# Reading a nanobody interface on a pentapeptide repeat protein

The surface this nanobody covers is a band of loops on a pentapeptide repeat-containing protein from Enterococcus villorum. Leucines lie near its middle, with polar and charged side chains around them. All structures and binding effects here are computed rather than measured, and they may be mistaken.

Target sequence: MVDVRFKNCDLANVNMTKAAIHRTEFINCKLLGTAFPEATIKNVSFKDSLLNLASLGDAKLENVQFVHCLLENADFYHCKFKGISFDQCELNEATFHQTSLKGVDLSTSKFETLSISIEEVKGCQVSTYQALQFSSLLGLIIKE

Starting nanobody: EVQLVESGGGLVQAGGSLRLSCVASGIDIGRHPIAWYRQPPGNERDWVATIYKESIFYADSVKGRFTVSRDNAKNTLYLQMNSLEPEDTATYYCWDLMSFIWGQGTLVTVSS

A model of the two together, with the target as the first chain:
């Protein structure tokens, strides 16, 4: 799909496995459980959308923005990111195993936990509070 | 059936305050991601704020002036708007991202 704008669409549980998605906007969309495994996603924005439980495993994402999105339990396993942004997103329990967050800014977004390892967070930009959240990846026990 | 009903809009002078209400039925407002949007006259809807569980996000244009709160006993979401500016003039909507239901909107007019 190329040069498409989805506005106010219910796309829950839609299967977009291996899809090529270029120059597309998703605005006010329900993408709950939507599947993008092995997709190629370039020059795409997701705005004001519900992506909880979305599956993006093994996807290639280039110049992709997530703006005001809910991404709880979203799966970004083994992705290639190039020019990805998360602006004021809910990321609790999202998975980033084998997906580098180098150059990604998480500081405006929120999570209690991420499913991630120390290698993926190298070069990631975080808030002070988020740095404390990530200290557990070093095996630190935080005393209050 | 899911319904969201906004109220509390009206005419207010710049610098004033209003509190909007979004009363929900058919859902538990404490369990759904709910957002406030506004539509200025002749423009697209703009995101204002979102509340989901313990997380609250605000648009930069309203940070420090607007506050979202929730009363679960009344199944009601509130938007407290302080230091109102003419640019805040819009129809305000609440939106449940989970059920995909919008309210009917309540008009706020801020005069200079």
């Amino acid at each position: 799909m190329v040069d498409v704008r989805f506005k106010n669409c219910d796309l829950a549980n839609v299967n977009m496995t291996k899809a090529a998605i270029h120059r597309t906007e998703f605005i006010n969309c329900k993408l709950l459980g939507t599947a993008f495994p092995e997709a190629t996603i370039k020059n795409v924005s997701f705005k004001d959308s519900l992506l909880n439980l979305a599956s993006l495993g093994d996807a290639k994402l280039e110049n992709v923005q997530f703006v005001h999105c809910l991404l709880e339990n979203a799966d970004f396993y083994h992705c290639k990111f190039k020019g990805i942004s998360f602006d004021q997103c809910e990321l609790n329990e999202a998975t980033f195993h084998q997906t580098s967050l180098k150059g990604v800014d998480l500081s405006t977004s929120k999570f209690e936990t991420l499913s991630i390892s120390i290698e993926e967070v190298k070069g990631c930009q975080v808030s002070t509070y988020q740095a404390l959240q990530f200290s557990s990846l070093l095996g630190l026990i935080i005393k209050e | 059936e899911v319904q969201l009903v906004e109220s509390g809009g009206g005419l207010v002078q710049a610098g004033g305050s209003l509190r909007l209400s979004c009363v929900a039925s058919g859902i538990d407002i404490g369990r759904h991601p709910i957002a406030w949007y506004r539509q200025p006259p002749g423009n697209e809807r703009d995101w204002v704020a979102t509340i989901y569980k313990e997380s609250i996000f605000y648009a930069d244009s309203v940070k420090g002036r607007f506050t979202v709160s929730r009363d679960n006993a009344k199944n009601t979401l509130y938007l407290q708007m302080n230091s109102l500016e003419p640019e805040d003039t819009a129809t305000y909507y609440c939106w449940d991202l989970m059920s995909f239901i919008w309210g009917q909107g309540t008009l706020v007019t801020v005069s200079s």

Residues are numbered sequentially along each chain, not by an antibody scheme. Each step makes one mutation in the binder and compares it with the parent, the best design so far.

## Step 1: F57→A

F57, in the binder's CDR2, rests against target Q88, C89, E90 and K110. Is the interaction likely to be reinforced by F57→A?

Prediction: No, it is likely to be badly undermined. Alanine only grazes target Q88. A methyl group probably cannot cover the patch that the broad ring does. The parent stays.

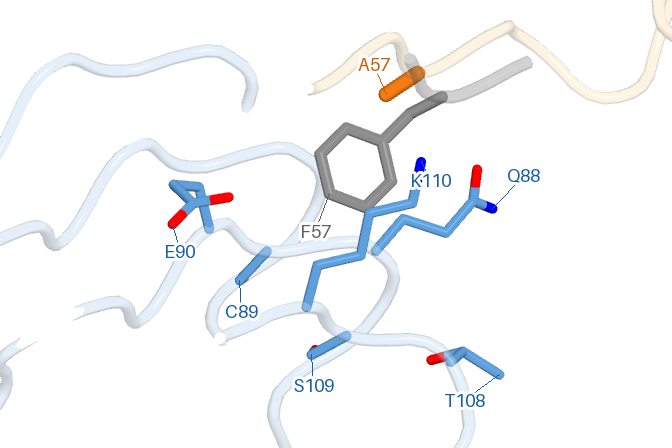
F57→A beside target Q88, C89, E90 and K110, with the old side chain gray, the new one orange and target residues blue. Each close-up shows one of several predicted models, with close polar atoms joined by dashes; the discussion ignores those that don't recur across predictions.

## Step 2: L97→M

The binder's CDR3 residue L97 only brushes target K30, L50 and L70. Does L97→M undermine what the parent already does well?

Prediction: No, it is expected to build on it. Methionine settles against target S49, L50 and L70. Its longer, unbranched chain probably reaches a hydrophobic patch that leucine falls just short of. This design becomes the parent.

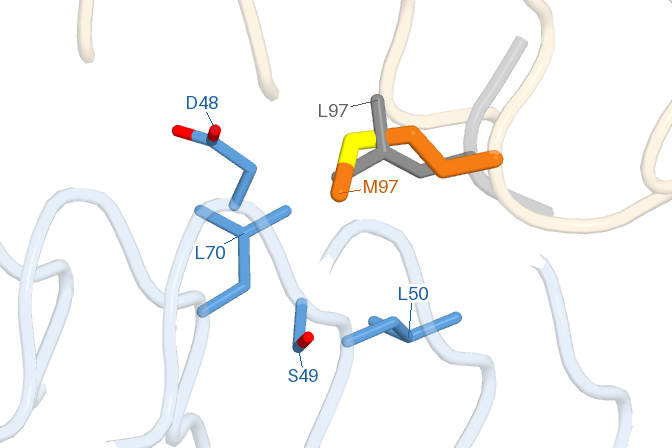
L97→M with target S49, L50 and L70.

## Step 3: I56→V

In CDR2, binder I56 makes a backbone hydrogen bond to target K110. Is there any binding benefit from I56→V?

Prediction: Neither benefit nor harm is expected. Valine keeps the bond, and since the contact uses the main chain, a slightly shorter side chain probably matters little. The parent is kept.

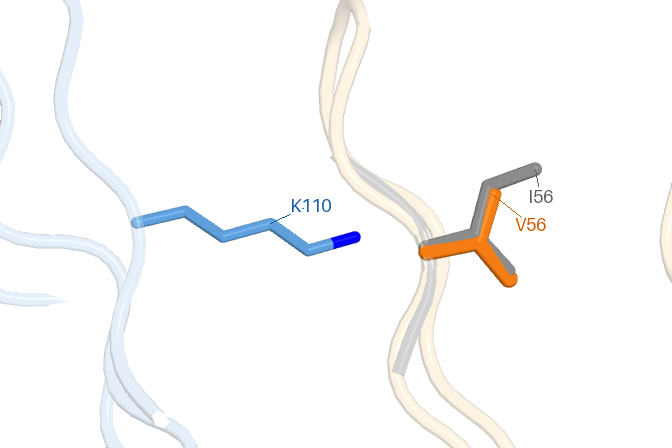
I56→V with target K110.

## Step 4: F57→L

The ring of binder F57 spans target Q88, C89, E90 and K110. Is F57→L likely to strengthen the interaction?

Prediction: No, it likely weakens it. Leucine holds only target C89 and K110. Elsewhere, binder D60 gains a hydrogen bond to target Q88, while binder Y52 loses its bond to target N52. Hydrophobicity alone seems a poor substitute for a flat ring, and the parent stands.

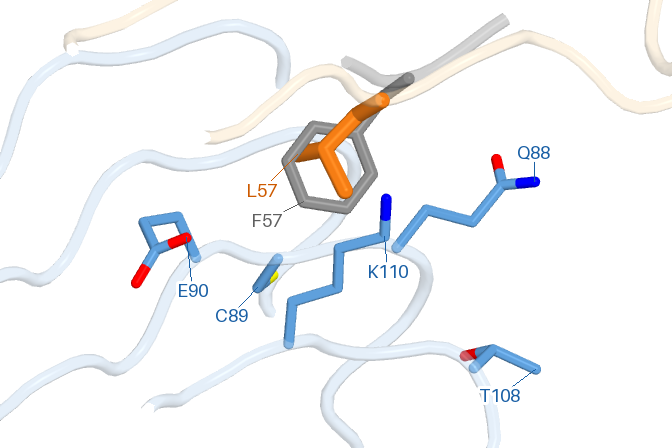
F57→L with target Q88, C89, E90 and K110.

## Step 5: F57→I

Binder F57 still covers target Q88 through E90 and K110. Does F57→I undercut the parent's hold?

Prediction: Yes, modelled binding falls sharply. Isoleucine contacts only target K110, and binder Y52 and S55 lose their hydrogen bonds to target N52 and E90. Branching close to the backbone may fit poorly here and disturb neighboring CDR2 residues. F57 stays.

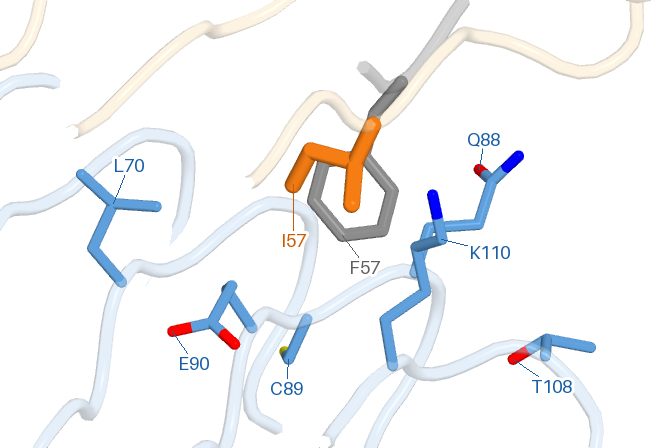
F57→I with target Q88, C89, E90 and K110.

## Step 6: S55→R

S55, in the binder's CDR2, hydrogen-bonds to target E90. Does S55→R bring any binding benefit?

Prediction: No gain and no loss are predicted. Arginine forms a salt bridge with target E90 and leans on target K110 and F111, while binder Y52 loses its bond to target N52. The cost of desolvating and ordering a long, charged chain may cancel the new contacts. The parent is unchanged.

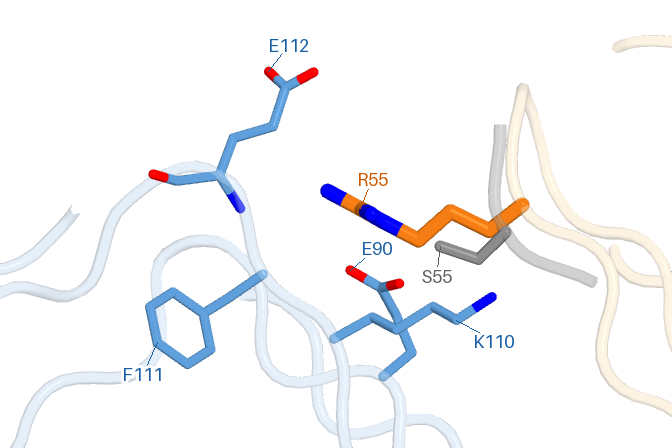
S55→R with target E90, K110 and F111.

## Step 7: P33→D

P33, in the binder's CDR1, sits against target L70. Is the interaction likely to be reinforced by P33→D?

Prediction: No, it is likely to be severely undermined. The variant cannot be placed reliably on the target, so its contacts are unknown. Losing proline's rigid ring and putting a charge beside a leucine could both contribute. P33 is retained.

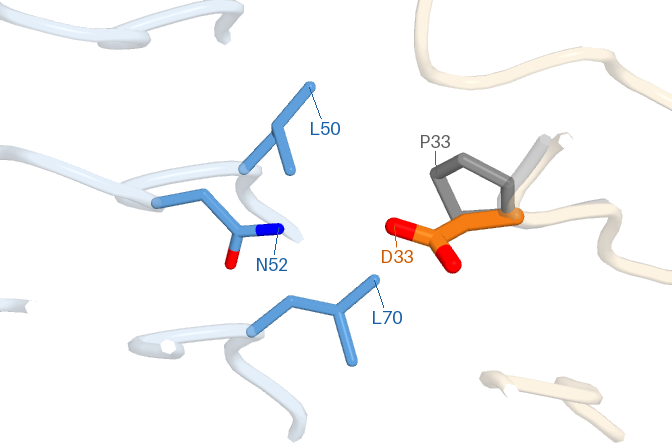
P33→D laid onto the earlier design's pose, with target L50, N52 and L70.

## Step 8: Y58→R

Binder Y58, in CDR2, makes only glancing contact with target Q88. Does Y58→R undermine what the parent does well?

Prediction: No, it is expected to keep pace. Arginine likewise just skims target Q88, suggesting that this side chain lies too far out to matter much. The parent stays.

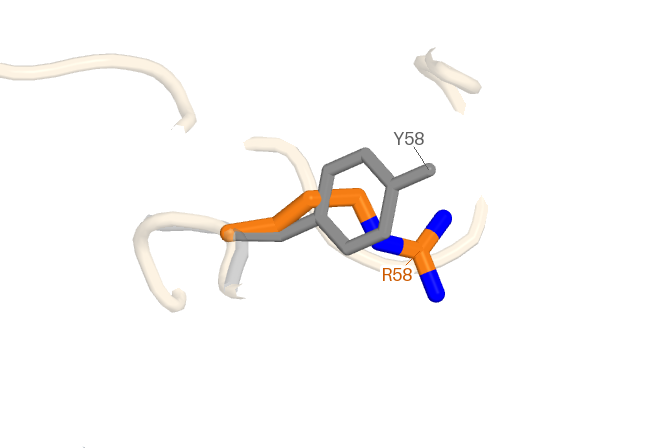
Y58→R, with no target residue close enough to be drawn.

## Step 9: F100→R

The binder's CDR3 residue F100 lies against target N8, C9, C29 and K30. Is there any binding benefit from F100→R?

Prediction: No benefit is computed, and no harm. Arginine hydrogen-bonds to the backbone of target N8 and contacts target C9, D10 and K30. Binder W95 gains a hydrogen bond to target N28, but binder Y37 loses its hold on target D48. The site seems not to require a ring, and the exchanges may simply balance. The parent is kept.

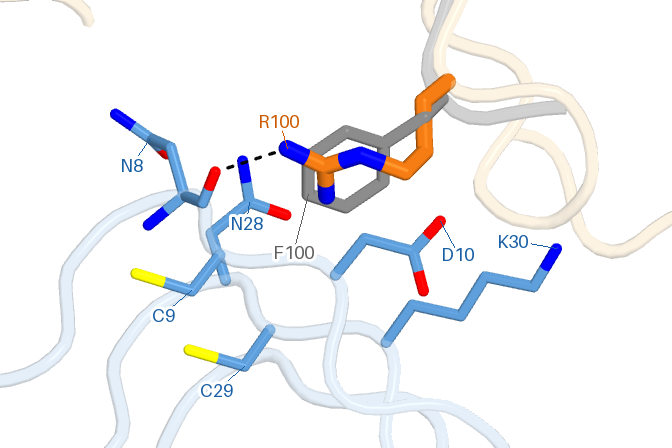
F100→R with target N8, C9, D10 and K30.

## Step 10: Y52→K

Binder Y52, in CDR2, hydrogen-bonds to target N52 and E72 and presses against target L70 and E72. Is Y52→K likely to reinforce the interaction?

Prediction: No, a large loss is likely. No dependable bound arrangement emerges, so contacts cannot explain the result. A long, positive side chain may be hard to accommodate beside target L70, despite the nearby glutamate. Y52 stays.

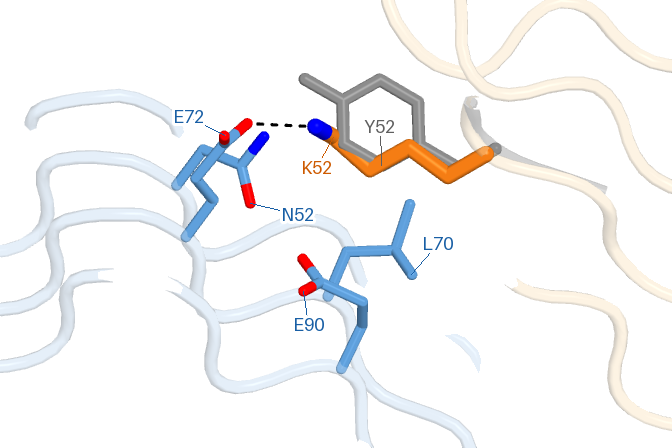
Y52→K with target N52, L70, E72 and E90.

## Step 11: F100→L

Binder F100 again starts against target N8, C9, C29 and K30. Does F100→L undermine the parent's fit?

Prediction: No, it builds on it, with a large predicted gain. Leucine nestles against target D10 and K30, and binder framework residue W102 gains a hydrogen bond to target N8. A compact hydrophobic chain may seat this end of CDR3 better than phenylalanine or arginine, though the contacts alone do not explain so large an effect. This design becomes the parent.

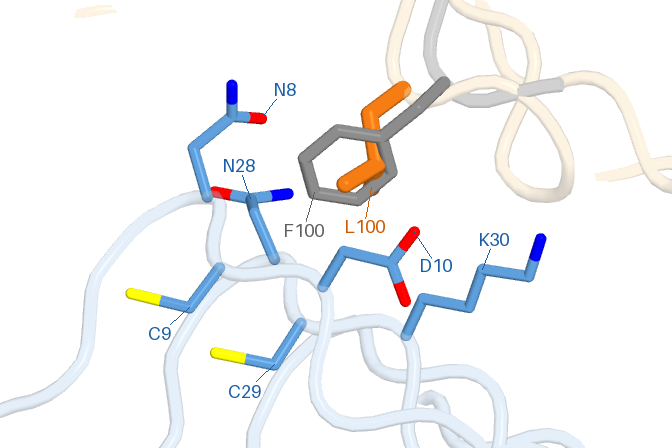
F100→L with target N8, C9, D10, C29 and K30.

## Step 12: Y52→M

Binder Y52 still bonds to target N52 and E72 and touches target L70. Does Y52→M offer any binding benefit?

Prediction: None, it is a predicted liability. Methionine contacts target L70, E72 and E90 without tyrosine's hydrogen bonds, and binder S55 loses its bond to target E90. The long, flexible chain may intrude on that neighboring pair. The parent stands.

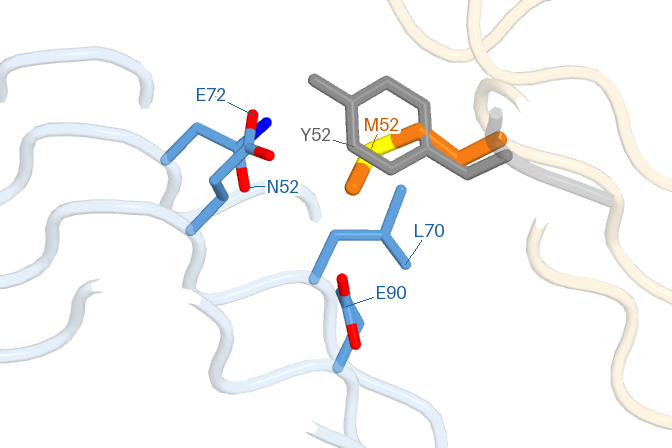
Y52→M with target N52, L70, E72 and E90.

## Step 13: Y52→S

The tyrosine at binder position 52 engages target N52, L70 and E72. Is the interaction likely to be reinforced by Y52→S?

Prediction: No, it is likely left about as is. Serine touches only target L70. Binder K53 loses its salt bridge to target E72, and binder E54 comes near that like charge. The contacts do not explain why this costs so little, but tyrosine's hydrogen bonds appear dispensable when the replacement is small. The parent is kept.

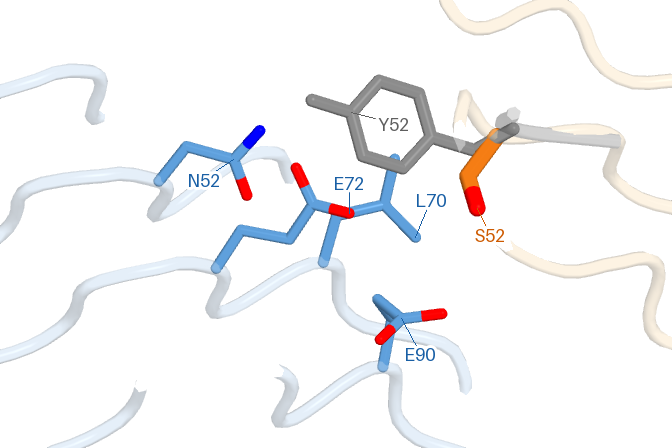
Y52→S with target N52, L70 and E72.

## Step 14: Y52→R

Binder Y52 lies across target L70 and bonds to target N52 and E72. Does Y52→R undermine what the parent does well?

Prediction: Yes, predicted binding drops steeply. Arginine touches target L70 and forms a salt bridge with target E72, but binder S55 again loses its bond to target E90. Taken with lysine, methionine and serine, this suggests that long, flexible chains fit poorly here, especially positive ones. The parent stays.

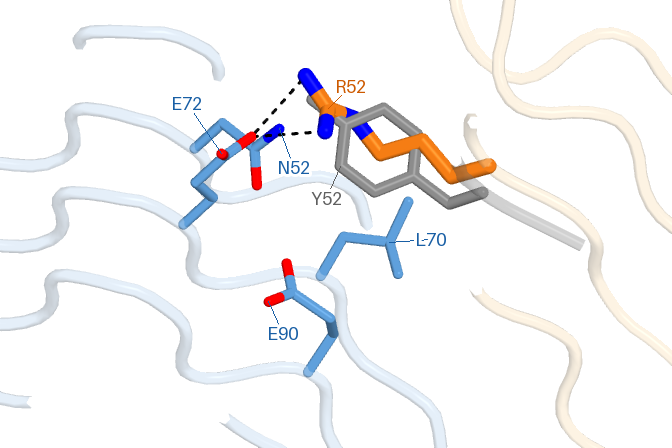
Y52→R with target N52, L70, E72 and E90.

## Step 15: K53→R

K53, in the binder's CDR2, forms a salt bridge with target E72. Is there any binding benefit from K53→R?

Prediction: The modelled effect is about neutral. Arginine keeps the salt bridge and lies more closely against target E72. Either positive group seems to serve, and the parent is unchanged.

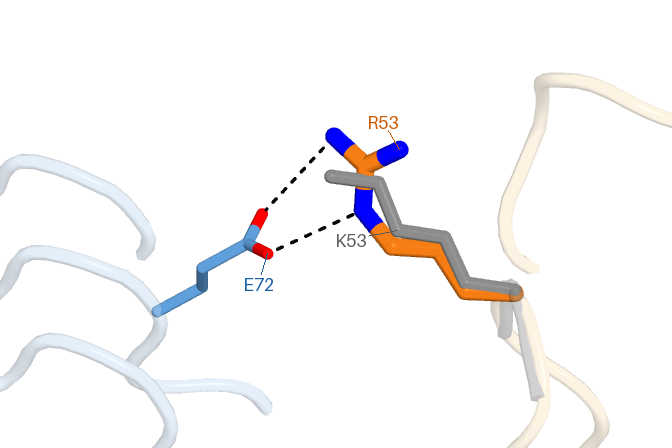
K53→R with target E72.

## Step 16: F57→L

In the parent that now carries L100, binder F57 still covers target Q88, C89, E90 and K110. Is F57→L likely to reinforce the interaction in this background?

Prediction: No, it likely undermines it. Leucine again holds only target C89 and K110, and binder Y52 loses its bond to target N52. A new backbone hydrogen bond from binder Y58 to target Q88 does not compensate. The preference for the ring seems independent of the CDR3 change, and F57 stays.

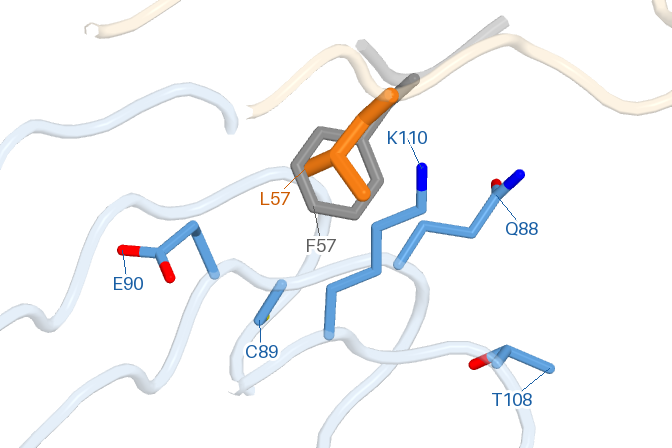
F57→L with target Q88, C89, E90 and K110.

## Step 17: F57→P

Binder F57 rests on target Q88 through E90 and K110. Does F57→P undercut the parent's hold?

Prediction: Yes, binding is expected to weaken. Proline hardly reaches target E90, and binder I56 loses its backbone bond to target K110, perhaps because proline constrains the main chain. Binder W95 and L100 gain hydrogen bonds to target N8, but the contacts do not clearly explain why the loss is milder than with alanine or isoleucine. The parent stands.

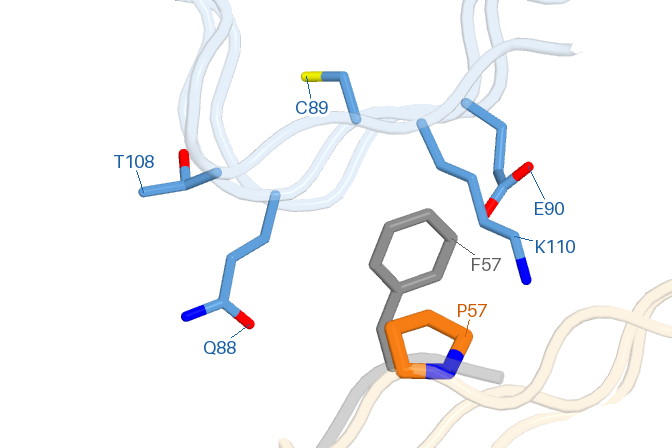
F57→P with target Q88, C89, E90 and K110.

## Step 18: P33→V

Binder P33 sits against target L70. Does P33→V bring any binding benefit?

Prediction: None, it is a large predicted liability. Valine still touches target L70, though binder M98 loses contact with target L50. Since both a charged and a hydrophobic replacement fare badly, proline's particular shape or backbone restraint probably matters. The parent is kept.

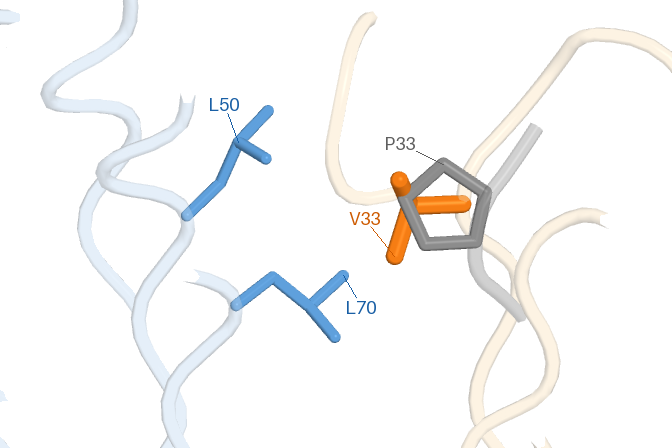
P33→V with target L50 and L70.

## The resulting design

The best design overall comes from step 11 and carries L97→M and F100→L. It is predicted to bind far better than the starting nanobody, with a confidently modelled interface.

Final sequence: EVQLVESGGGLVQAGGSLRLSCVASGIDIGRHPIAWYRQPPGNERDWVATIYKESIFYADSVKGRFTVSRDNAKNTLYLQMNSLEPEDTATYYCWDMMSLIWGQGTLVTVSS

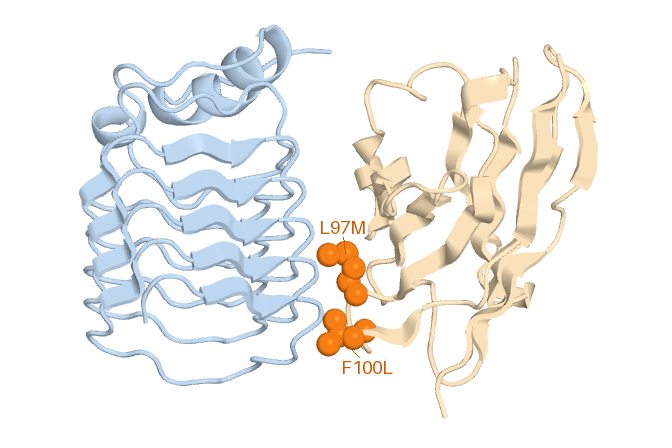
The whole final complex, with the target pale blue, the binder pale orange and the side chains that differ from the start as orange spheres.

## What this target wants from a binder

The predictions favor a hydrophobic center, with binder P33 against target L70 and binder M97 reaching target S49, L50 and L70. At one end of the site they favor the flat ring of binder F57 across target Q88, C89, E90 and K110. At the other, they favor a compact leucine at binder position 100, against target D10 and K30.

Polar contacts surround these anchors: binder K53 pairs with target E72, binder S55 with target E90, and the backbones of binder I56 and M98 with target K110 and K30. Binder framework residues Y37 and W47 also meet the target, though their importance is untested. Binder positions 53, 55 and 58 tolerate arginine, 56 tolerates valine and 52 tolerates serine, all without predicted gain.

The predictions argue against replacing binder P33, trading binder F57 for an aliphatic residue, or placing a long, flexible chain at binder position 52, especially a positive one. Adding a salt bridge brings no computed improvement here, and the gains come from better-fitting hydrophobic side chains in CDR3.